Researcher: The target is the Activator of Hsp90 ATPase homologue 1/2-like C-terminal domain-containing protein from Amycolatopsis.

Target sequence: MPHVLGDAWDFLVGRDGVQIWLGPGTELPREGGVSYETANGTTGKVDRFTPREAVRLTWRPKDWEHDSTVQLTVSAAGQKTVVKFEQDRLADADERAEQRAYWTDVIEHLTAALAER

Starting nanobody, numbered sequentially: QVQLQESGGGLVQAGGSLRLSCAASGSISDFDLAGWYRQAPGKQREFVAISIVDYIDYAGSVKGRFTISRDNAKNTVYLQMNSLEPEDTAVYYCNVPSYSRSYWGQGTQVTVSA

This is the structural model for those sequences.
């Protein structure tokens, strides 16, 4: 089930999508420089928001001792949309492996949720 | 370190019901995402259900027959499966990515006979 970029983007930055990848209890800020906090304790600040293209933000889950940077990008691939999560400023190889597994699971959830629309 | 344990699988005739449980060994809150997936022999793992706070969604093939729920006091996630069909036969896994970490159970076998 293909989804055009506009529909995929609206889901990803809307309430339902944001709960899956960013966390519950917040709206994703649509403007650089605006801070957020999720109900499950993730904090950060949007660095850049480019509609239908990308959002880049700092991302610090509860009990972490450092920030990371997460960038979500979307691009068209024919009648489908490619969604990409990139993460920087991870502490070591163990944290990188844990986060790879985490974002793999998040992407699977987002893909499934979008496919059912 | 959270460990997850699924239970409640088994053999059931078509049209029957089962209730799966996923008990966490550590603390999970309502704000943690919980999901159920399944994998039949020779197939890829597929999405079944997801729950976070006020968002709940199901795969189209199980919608109306399966219900995900939680018991916060017990740190347990449930999957109520009604009107089971042979095509629901699979190993069922729960997944709770807590605090940006992925946790999966070992799975529980569900077998639905015609």
């Amino acid at each position: 089930m293909p989804h055009v970029l506009g529909d995929a983007w609206d889901f990803l930055v809307g309430r339902d999508g944001v709960q899956i990848w960013l966390g519950p209890g917040t709206e994703l800020p649509r403007e650089g420089g605006v801070s957020y906090e999720t109900a499950n304790g993730t904090t950060g600040k949007v660095d850049r928001f480019t509609p239908r293209e990308a959002v880049r933000l700092t991302w610090r889950p509860k009990d972490w001792e450092h920030d990371s940077t997460v960038q979500l990008t979307v691009s068209a691939a024919g009648q489908k949309t490619v969604v990409k999560f990139e993460q920087d400023r991870l502490a070591d190889a163990d944290e990188r492996a844990e986060q790879r597994a985490y974002w793999t699971d998040v992407i699977e959830h987002l893909t499934a949720a979008l496919a059912e629309r | 370190q959270v460990q997850l344990q699924e239970s409640g699988g088994g053999l059931v005739q078509a049209g029957g019901s089962l209730r799966l449980s996923c008990a966490a060994s550590g603390s999970i809150s309502d704000f943690d995402l919980a999901g159920w997936y399944r994998q039949a022999p020779g197939k890829q793992r597929e999405f079944v259900a997801i729950s976070i706070v006020d968002y709940i969604d199901y795969a189209g093939s199980v919608k109306g027959r399966f219900t995900i729920s939680r018991d916060n006091a017990k740190n347990t996630v449930y999957l109520q499966m009604n009107s089971l069909e042979p095509e629901d036969t699979a190993v069922y896994y729960c997944n709770v990515p807590s605090y940006s970490r992925s946790y999966w159970g070992q799975g529980t076998q569900v077998t639905v006979s015609a």

Modeller: All structures and binding effects here are computed, not measured, and may be mistaken.

Researcher: What does I56K do in the binder's CDR2?

Modeller: It is predicted to destabilize the complex. Ile56 has no stable contact with the target, and the lysine variant cannot be placed reliably, so contacts offer no explanation.

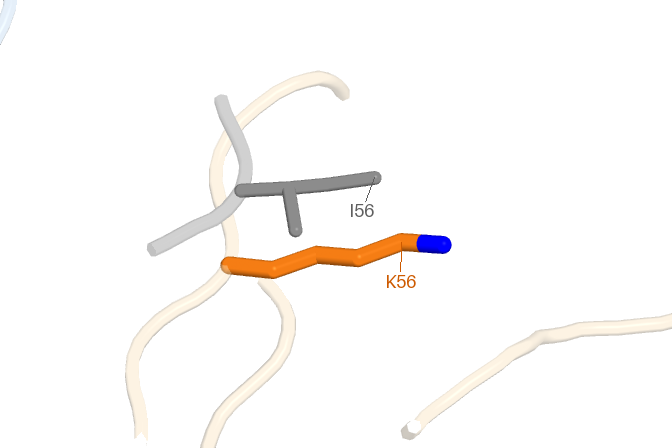
I56K, with the old side chain gray and the new one orange; target residues, blue in these close-ups, are too distant to appear. In every panel, a dashed line is a polar contact in that particular model; the text counts only contacts that most of the models share.

Researcher: And V53G+I56K+P97I, across CDR2 and CDR3?

Modeller: The modelled interface improves, making this the parent. Gly53 gives up valine's contact with target Pro24, Lys56 makes no lasting contact, and Ile97 rests on target Tyr102 as proline did. Binder Phe31 loses its contacts, while Asp32 gains a hydrogen bond to target Asn40. No single mutation can be credited.

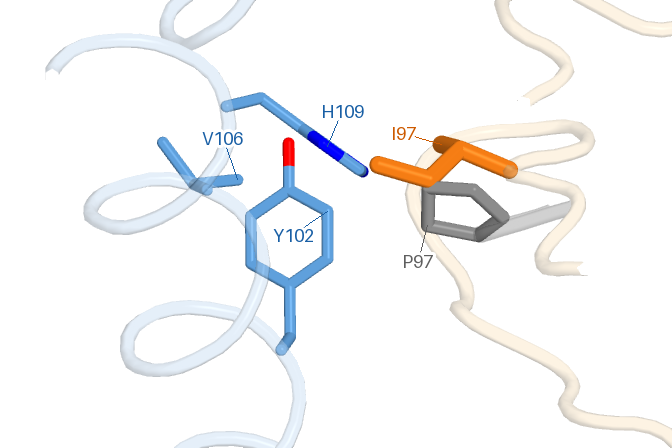
P97I beside target Tyr102, Val106 and His109.

Researcher: What about D32L+D57R+S100N, one in each CDR?

Modeller: The combination is predicted to destabilize the complex. Leu32 loses the hydrogen bond to target Asn40, Arg57 forms a salt bridge with target Asp16, and Asn100 trades target Tyr102 for Trp64 and a backbone hydrogen bond to Gln99. The new bonds apparently fail to compensate, though the culprit is unclear.

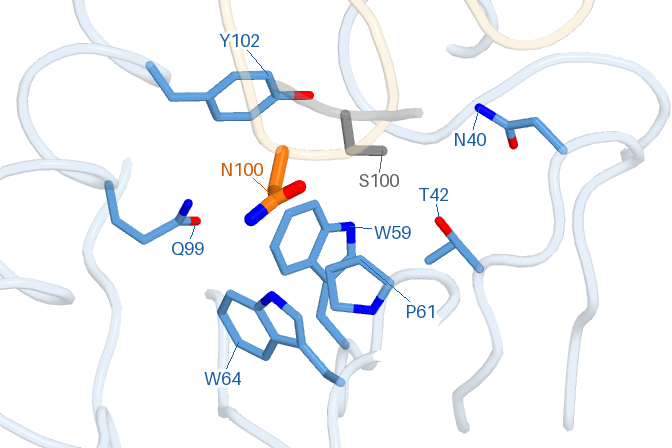
S100N near target Trp59, Pro61, Trp64 and Gln99.

Researcher: How does S100W fare in CDR3?

Modeller: The modelled interface deteriorates. Serine sits against target Trp59, Pro61 and Tyr102. Tryptophan reaches Trp64 and Glu98, but both it and binder Ile97 lose Tyr102, suggesting that its bulk displaces the loop.

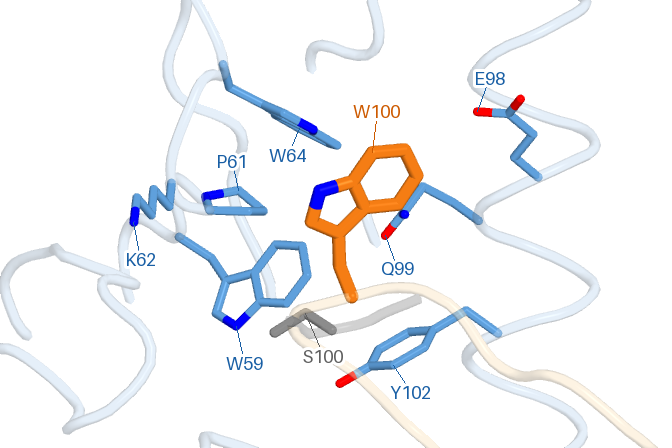
S100W among target Trp59, Pro61, Trp64 and Glu98.

Researcher: What happens with D57V in CDR2?

Modeller: It is predicted to stabilize the complex greatly and is carried forward. Asp57 lies against target Glu116, pairing two negative charges. Valine keeps that contact and adds Ala113, probably replacing repulsion with nonpolar packing on this helix.

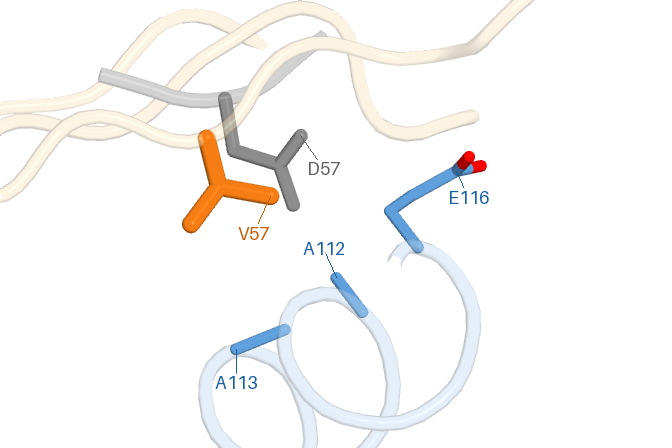
D57V beside target Ala113 and Glu116.

Researcher: And D32E+S100G+S102G, in CDR1 and CDR3?

Modeller: The modelled interface is essentially unchanged, so the parent stays. Glu32 retains the hydrogen bond to target Asn40. Gly100 exchanges side-chain packing for a backbone hydrogen bond to target Gln99, and Gly102 loses the bond to target Asp105. Gains and losses may cancel.

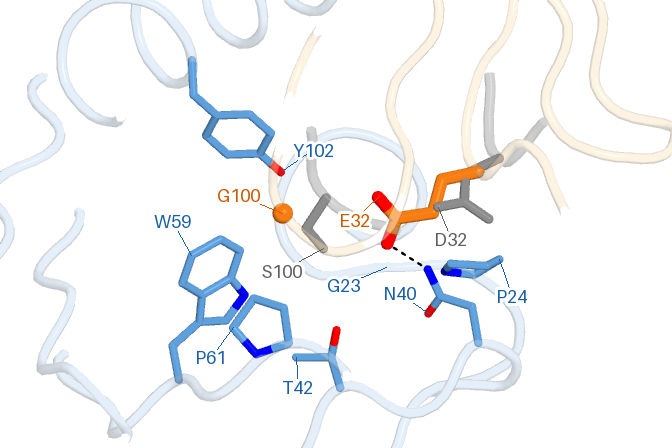
S100G and D32E with target Pro24, Asn40, Trp59 and Pro61.

Researcher: What comes of S100I+R101K+S102K, all in CDR3?

Modeller: The modelled interface deteriorates sharply. Ile100 shifts from target Tyr102 to Trp64, Lys101 preserves the salt bridge to target Glu98, and Lys102 forms one with target Asp105. Binder Asn95 stops packing against target His109. Enlarging both serines may crowd the loop, but the effects cannot be separated.

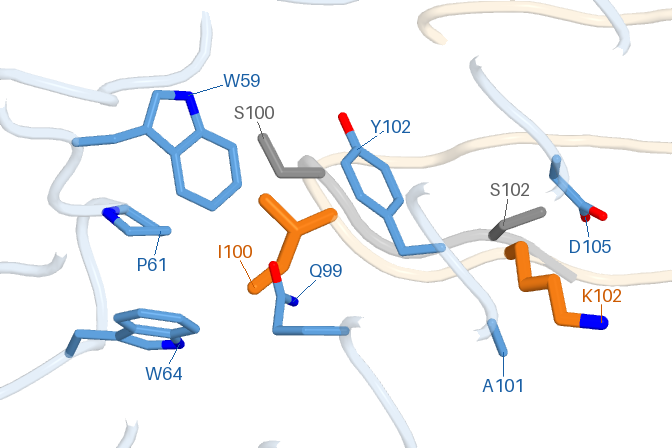
S100I and S102K near target Trp59, Trp64 and Asp105.

Researcher: How about D32M in CDR1?

Modeller: This step is predicted to stabilize the complex and gives the new parent. Methionine cannot keep aspartate's hydrogen bond to target Asn40, yet still lies against Pro24 and Asn40. Binder Ile52 gains target Pro24, and binder Tyr55 gains Gln19 and Ile20. A flexible, uncharged side chain may help CDR2 settle alongside it.

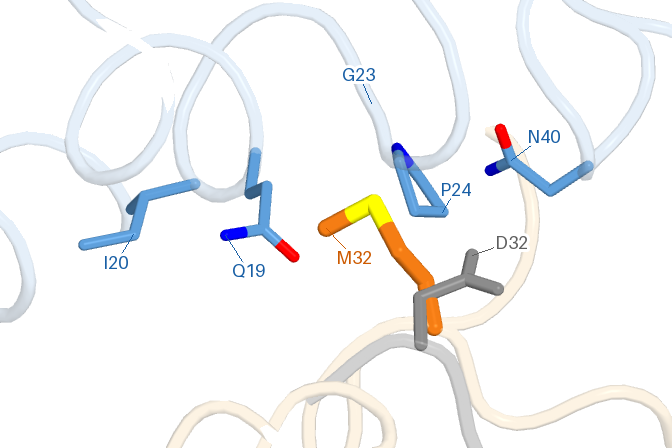
D32M beside target Pro24 and Asn40.

Researcher: What does S100M do?

Modeller: It is predicted to destabilize the complex severely. In this parent, Ser100 hydrogen-bonds to target Asp63 and Trp64 and, through its backbone, to Gln99. Methionine lies against Trp59, Pro61 and Tyr102 but makes none of those bonds, which probably contributes to the loss.

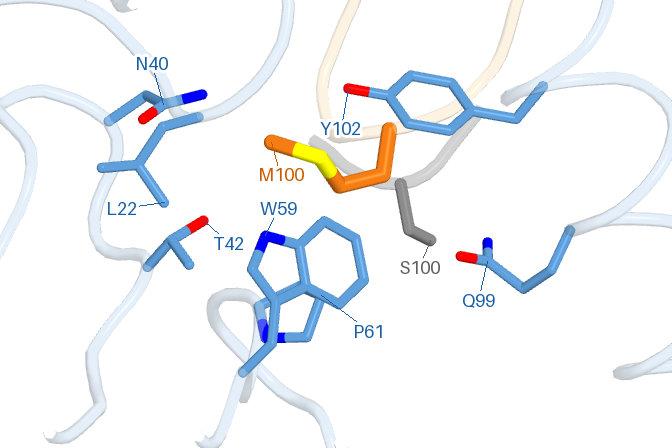
S100M near target Trp59, Pro61 and Tyr102.

Researcher: And S100N by itself?

Modeller: The modelled interface deteriorates. Asparagine keeps the backbone bond to target Gln99 but loses those to Asp63 and Trp64. Polarity alone seems insufficient; serine's short reach may matter.

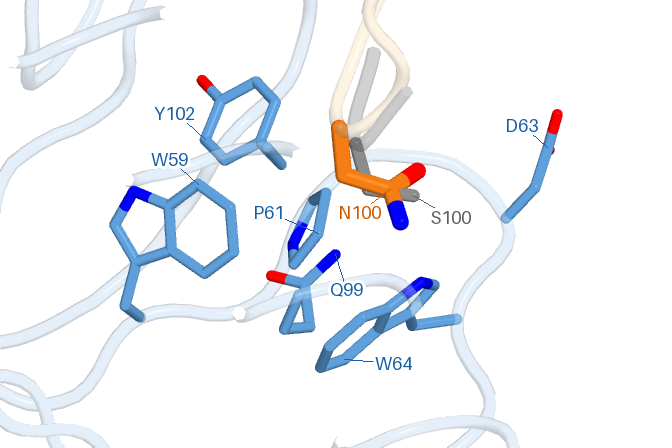
S100N with target Asp63, Trp64 and Gln99.

Researcher: What is the effect of Y55R in CDR2?

Modeller: A large destabilization of the complex is predicted. Tyrosine covers target Asp16, Gln19 and Ile20, whereas arginine holds only Asp16, through a salt bridge. The charge pair seems a poor substitute for the ring's broad packing.

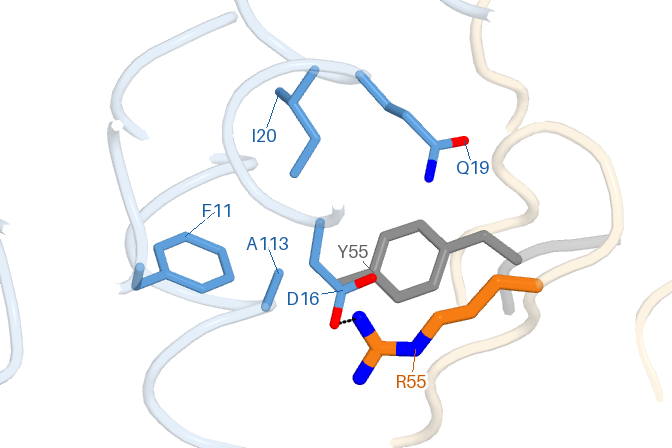
Y55R facing target Asp16, Gln19 and Ile20.

Researcher: And Y55V?

Modeller: The modelled interface deteriorates markedly. Valine makes no persistent target contact, and binder Val57 loses target Ala113. It is nonpolar but presumably too short to span tyrosine's patch.

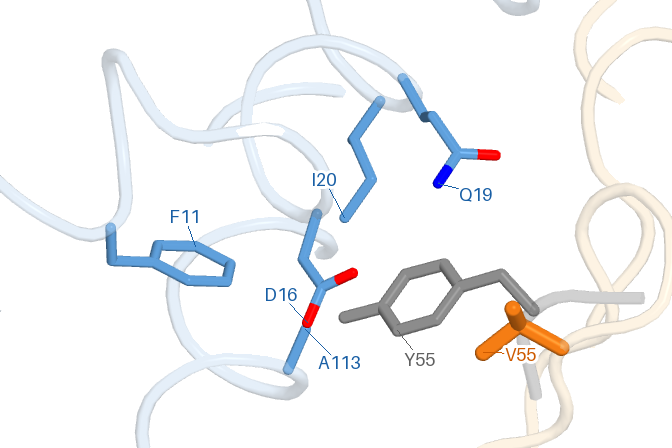
Y55V near target Asp16, Ile20 and Ala113.

Researcher: What about I52F, also in CDR2?

Modeller: It is predicted to destabilize the complex. Isoleucine fits against target Gln19, Ile20 and Pro24. Phenylalanine keeps Ile20 but turns toward Asp16 and Ala113, while binder Tyr55 loses Gln19 and Ile20. The two rings may compete for room.

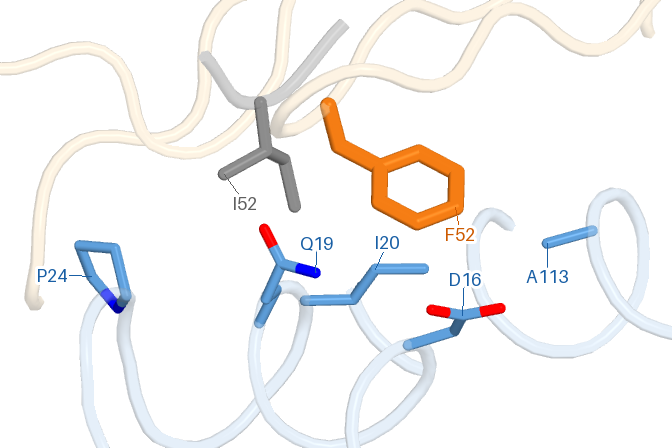
I52F among target Asp16, Ile20, Pro24 and Ala113.

Researcher: How does S100W behave in the current parent?

Modeller: Again the modelled interface deteriorates. Tryptophan touches target Trp59, Pro61 and Trp64 but forfeits serine's hydrogen bonds. Aromatic neighbors apparently do not make this a site for another ring.

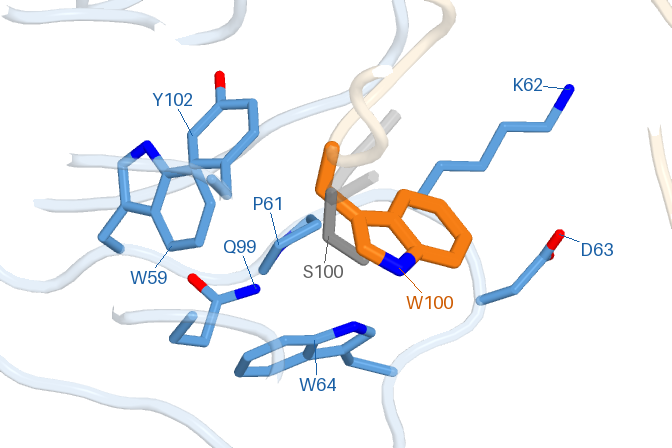
S100W beside target Trp59, Pro61 and Trp64.

Researcher: And I52R+R101L+S102I, in CDR2 and CDR3?

Modeller: Together they are predicted to destabilize the complex greatly, and no dependable binding arrangement emerges. Chemically, they put a charge where the parent meets target Ile20 and Pro24, and remove the polar partners of target Glu98 and Asp105. Any of these could contribute.

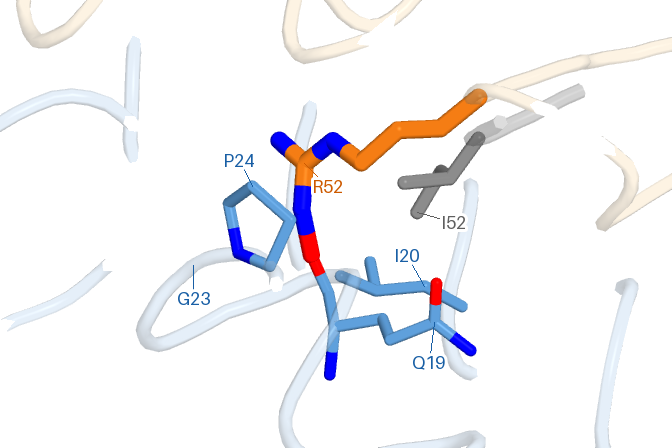
I52R with target Gln19, Ile20 and Pro24.

Researcher: What happens with Y58F+N95H+S100K, in the same two loops?

Modeller: The modelled interface deteriorates steeply. Phe58, like tyrosine, only grazes target Glu116. His95 keeps the hydrogen bond to target His109 and adds contact with Asp105. Lys100 loses the bonds to target Asp63 and Trp64, echoing other large replacements there, although this step does not isolate it.

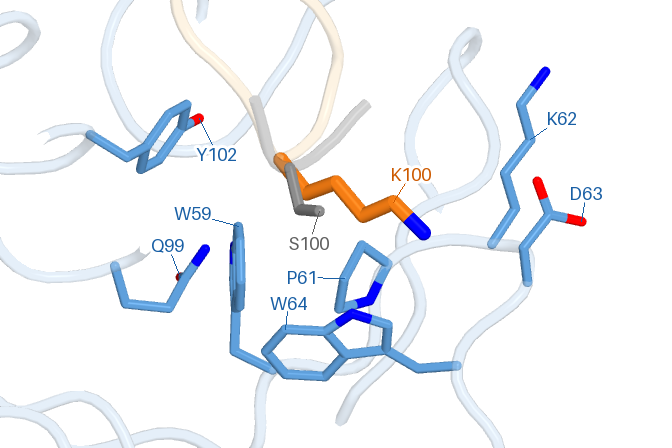
S100K near target Pro61, Asp63 and Trp64.

Researcher: What does Y55N do?

Modeller: It is predicted to destabilize the complex. Asparagine merely brushes target Arg15, Asp16 and Gln19, again suggesting that the ring's coverage matters. The contacts do not explain why it costs less than arginine or valine.

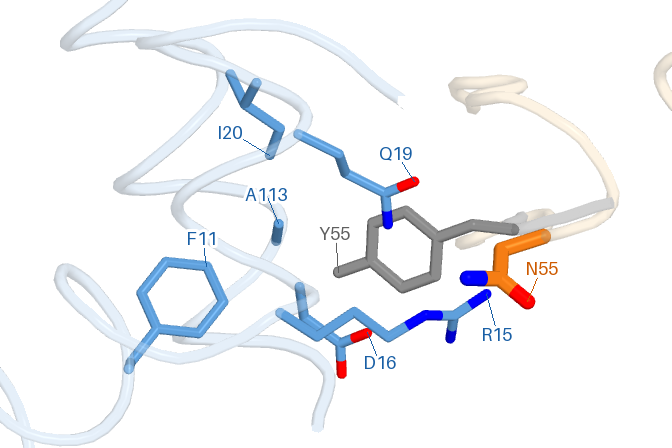
Y55N near target Arg15, Asp16 and Gln19.

Researcher: And L33A in CDR1?

Modeller: The modelled interface deteriorates substantially. Leucine presses against target His109, which alanine scarcely reaches. Binder Ile97 picks up His109, but probably cannot make up for the missing bulk.

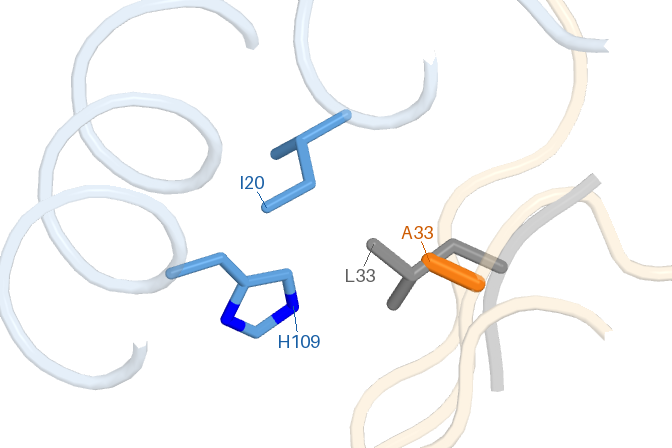
L33A beside target Ile20 and His109.

Researcher: Which design is best overall?

Modeller: The one carrying D32M+V53G+I56K+D57V+P97I. Its modelled interface is confident and greatly improved over the start.

Final sequence: QVQLQESGGGLVQAGGSLRLSCAASGSISDFMLAGWYRQAPGKQREFVAISIGDYKVYAGSVKGRFTISRDNAKNTVYLQMNSLEPEDTAVYYCNVISYSRSYWGQGTQVTVSA

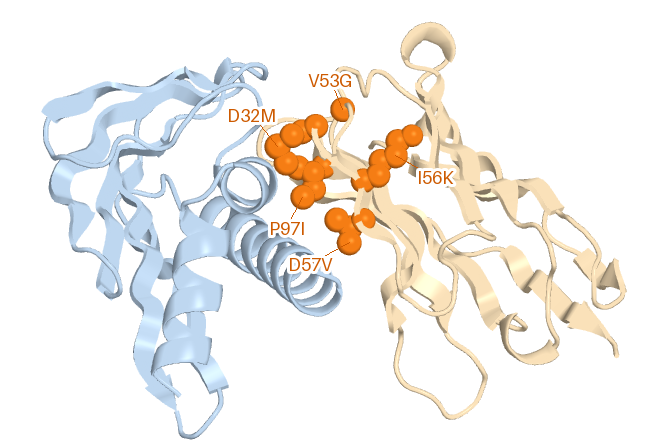
The final complex, with the target pale blue, the binder pale orange and the changed side chains as orange spheres.

Researcher: What does this target want from a binder?

Modeller: The predictions favor well-fitted, uncharged side chains: binder Met32 on target Pro24 and Asn40, Leu33 on His109, Ile52 on Gln19, Ile20 and Pro24, the Tyr55 ring across Asp16, Gln19 and Ile20, and Val57 on Ala113 and Glu116. They also favor a small residue at binder position 100, where serine hydrogen-bonds to the target's Asp63 and Trp64.

Polar contacts complete the modelled interface, though none of the following is tested singly: binder Tyr37 and Asn95 with target His109, Arg45 with Glu108, Arg101 with Glu98, and Ser102 and Trp104 with Asp105.

The predictions argue against a negative charge facing target Glu116, enlarging binder Ser100 or Ile52, shrinking Leu33, and giving up the Tyr55 ring, even for a salt bridge.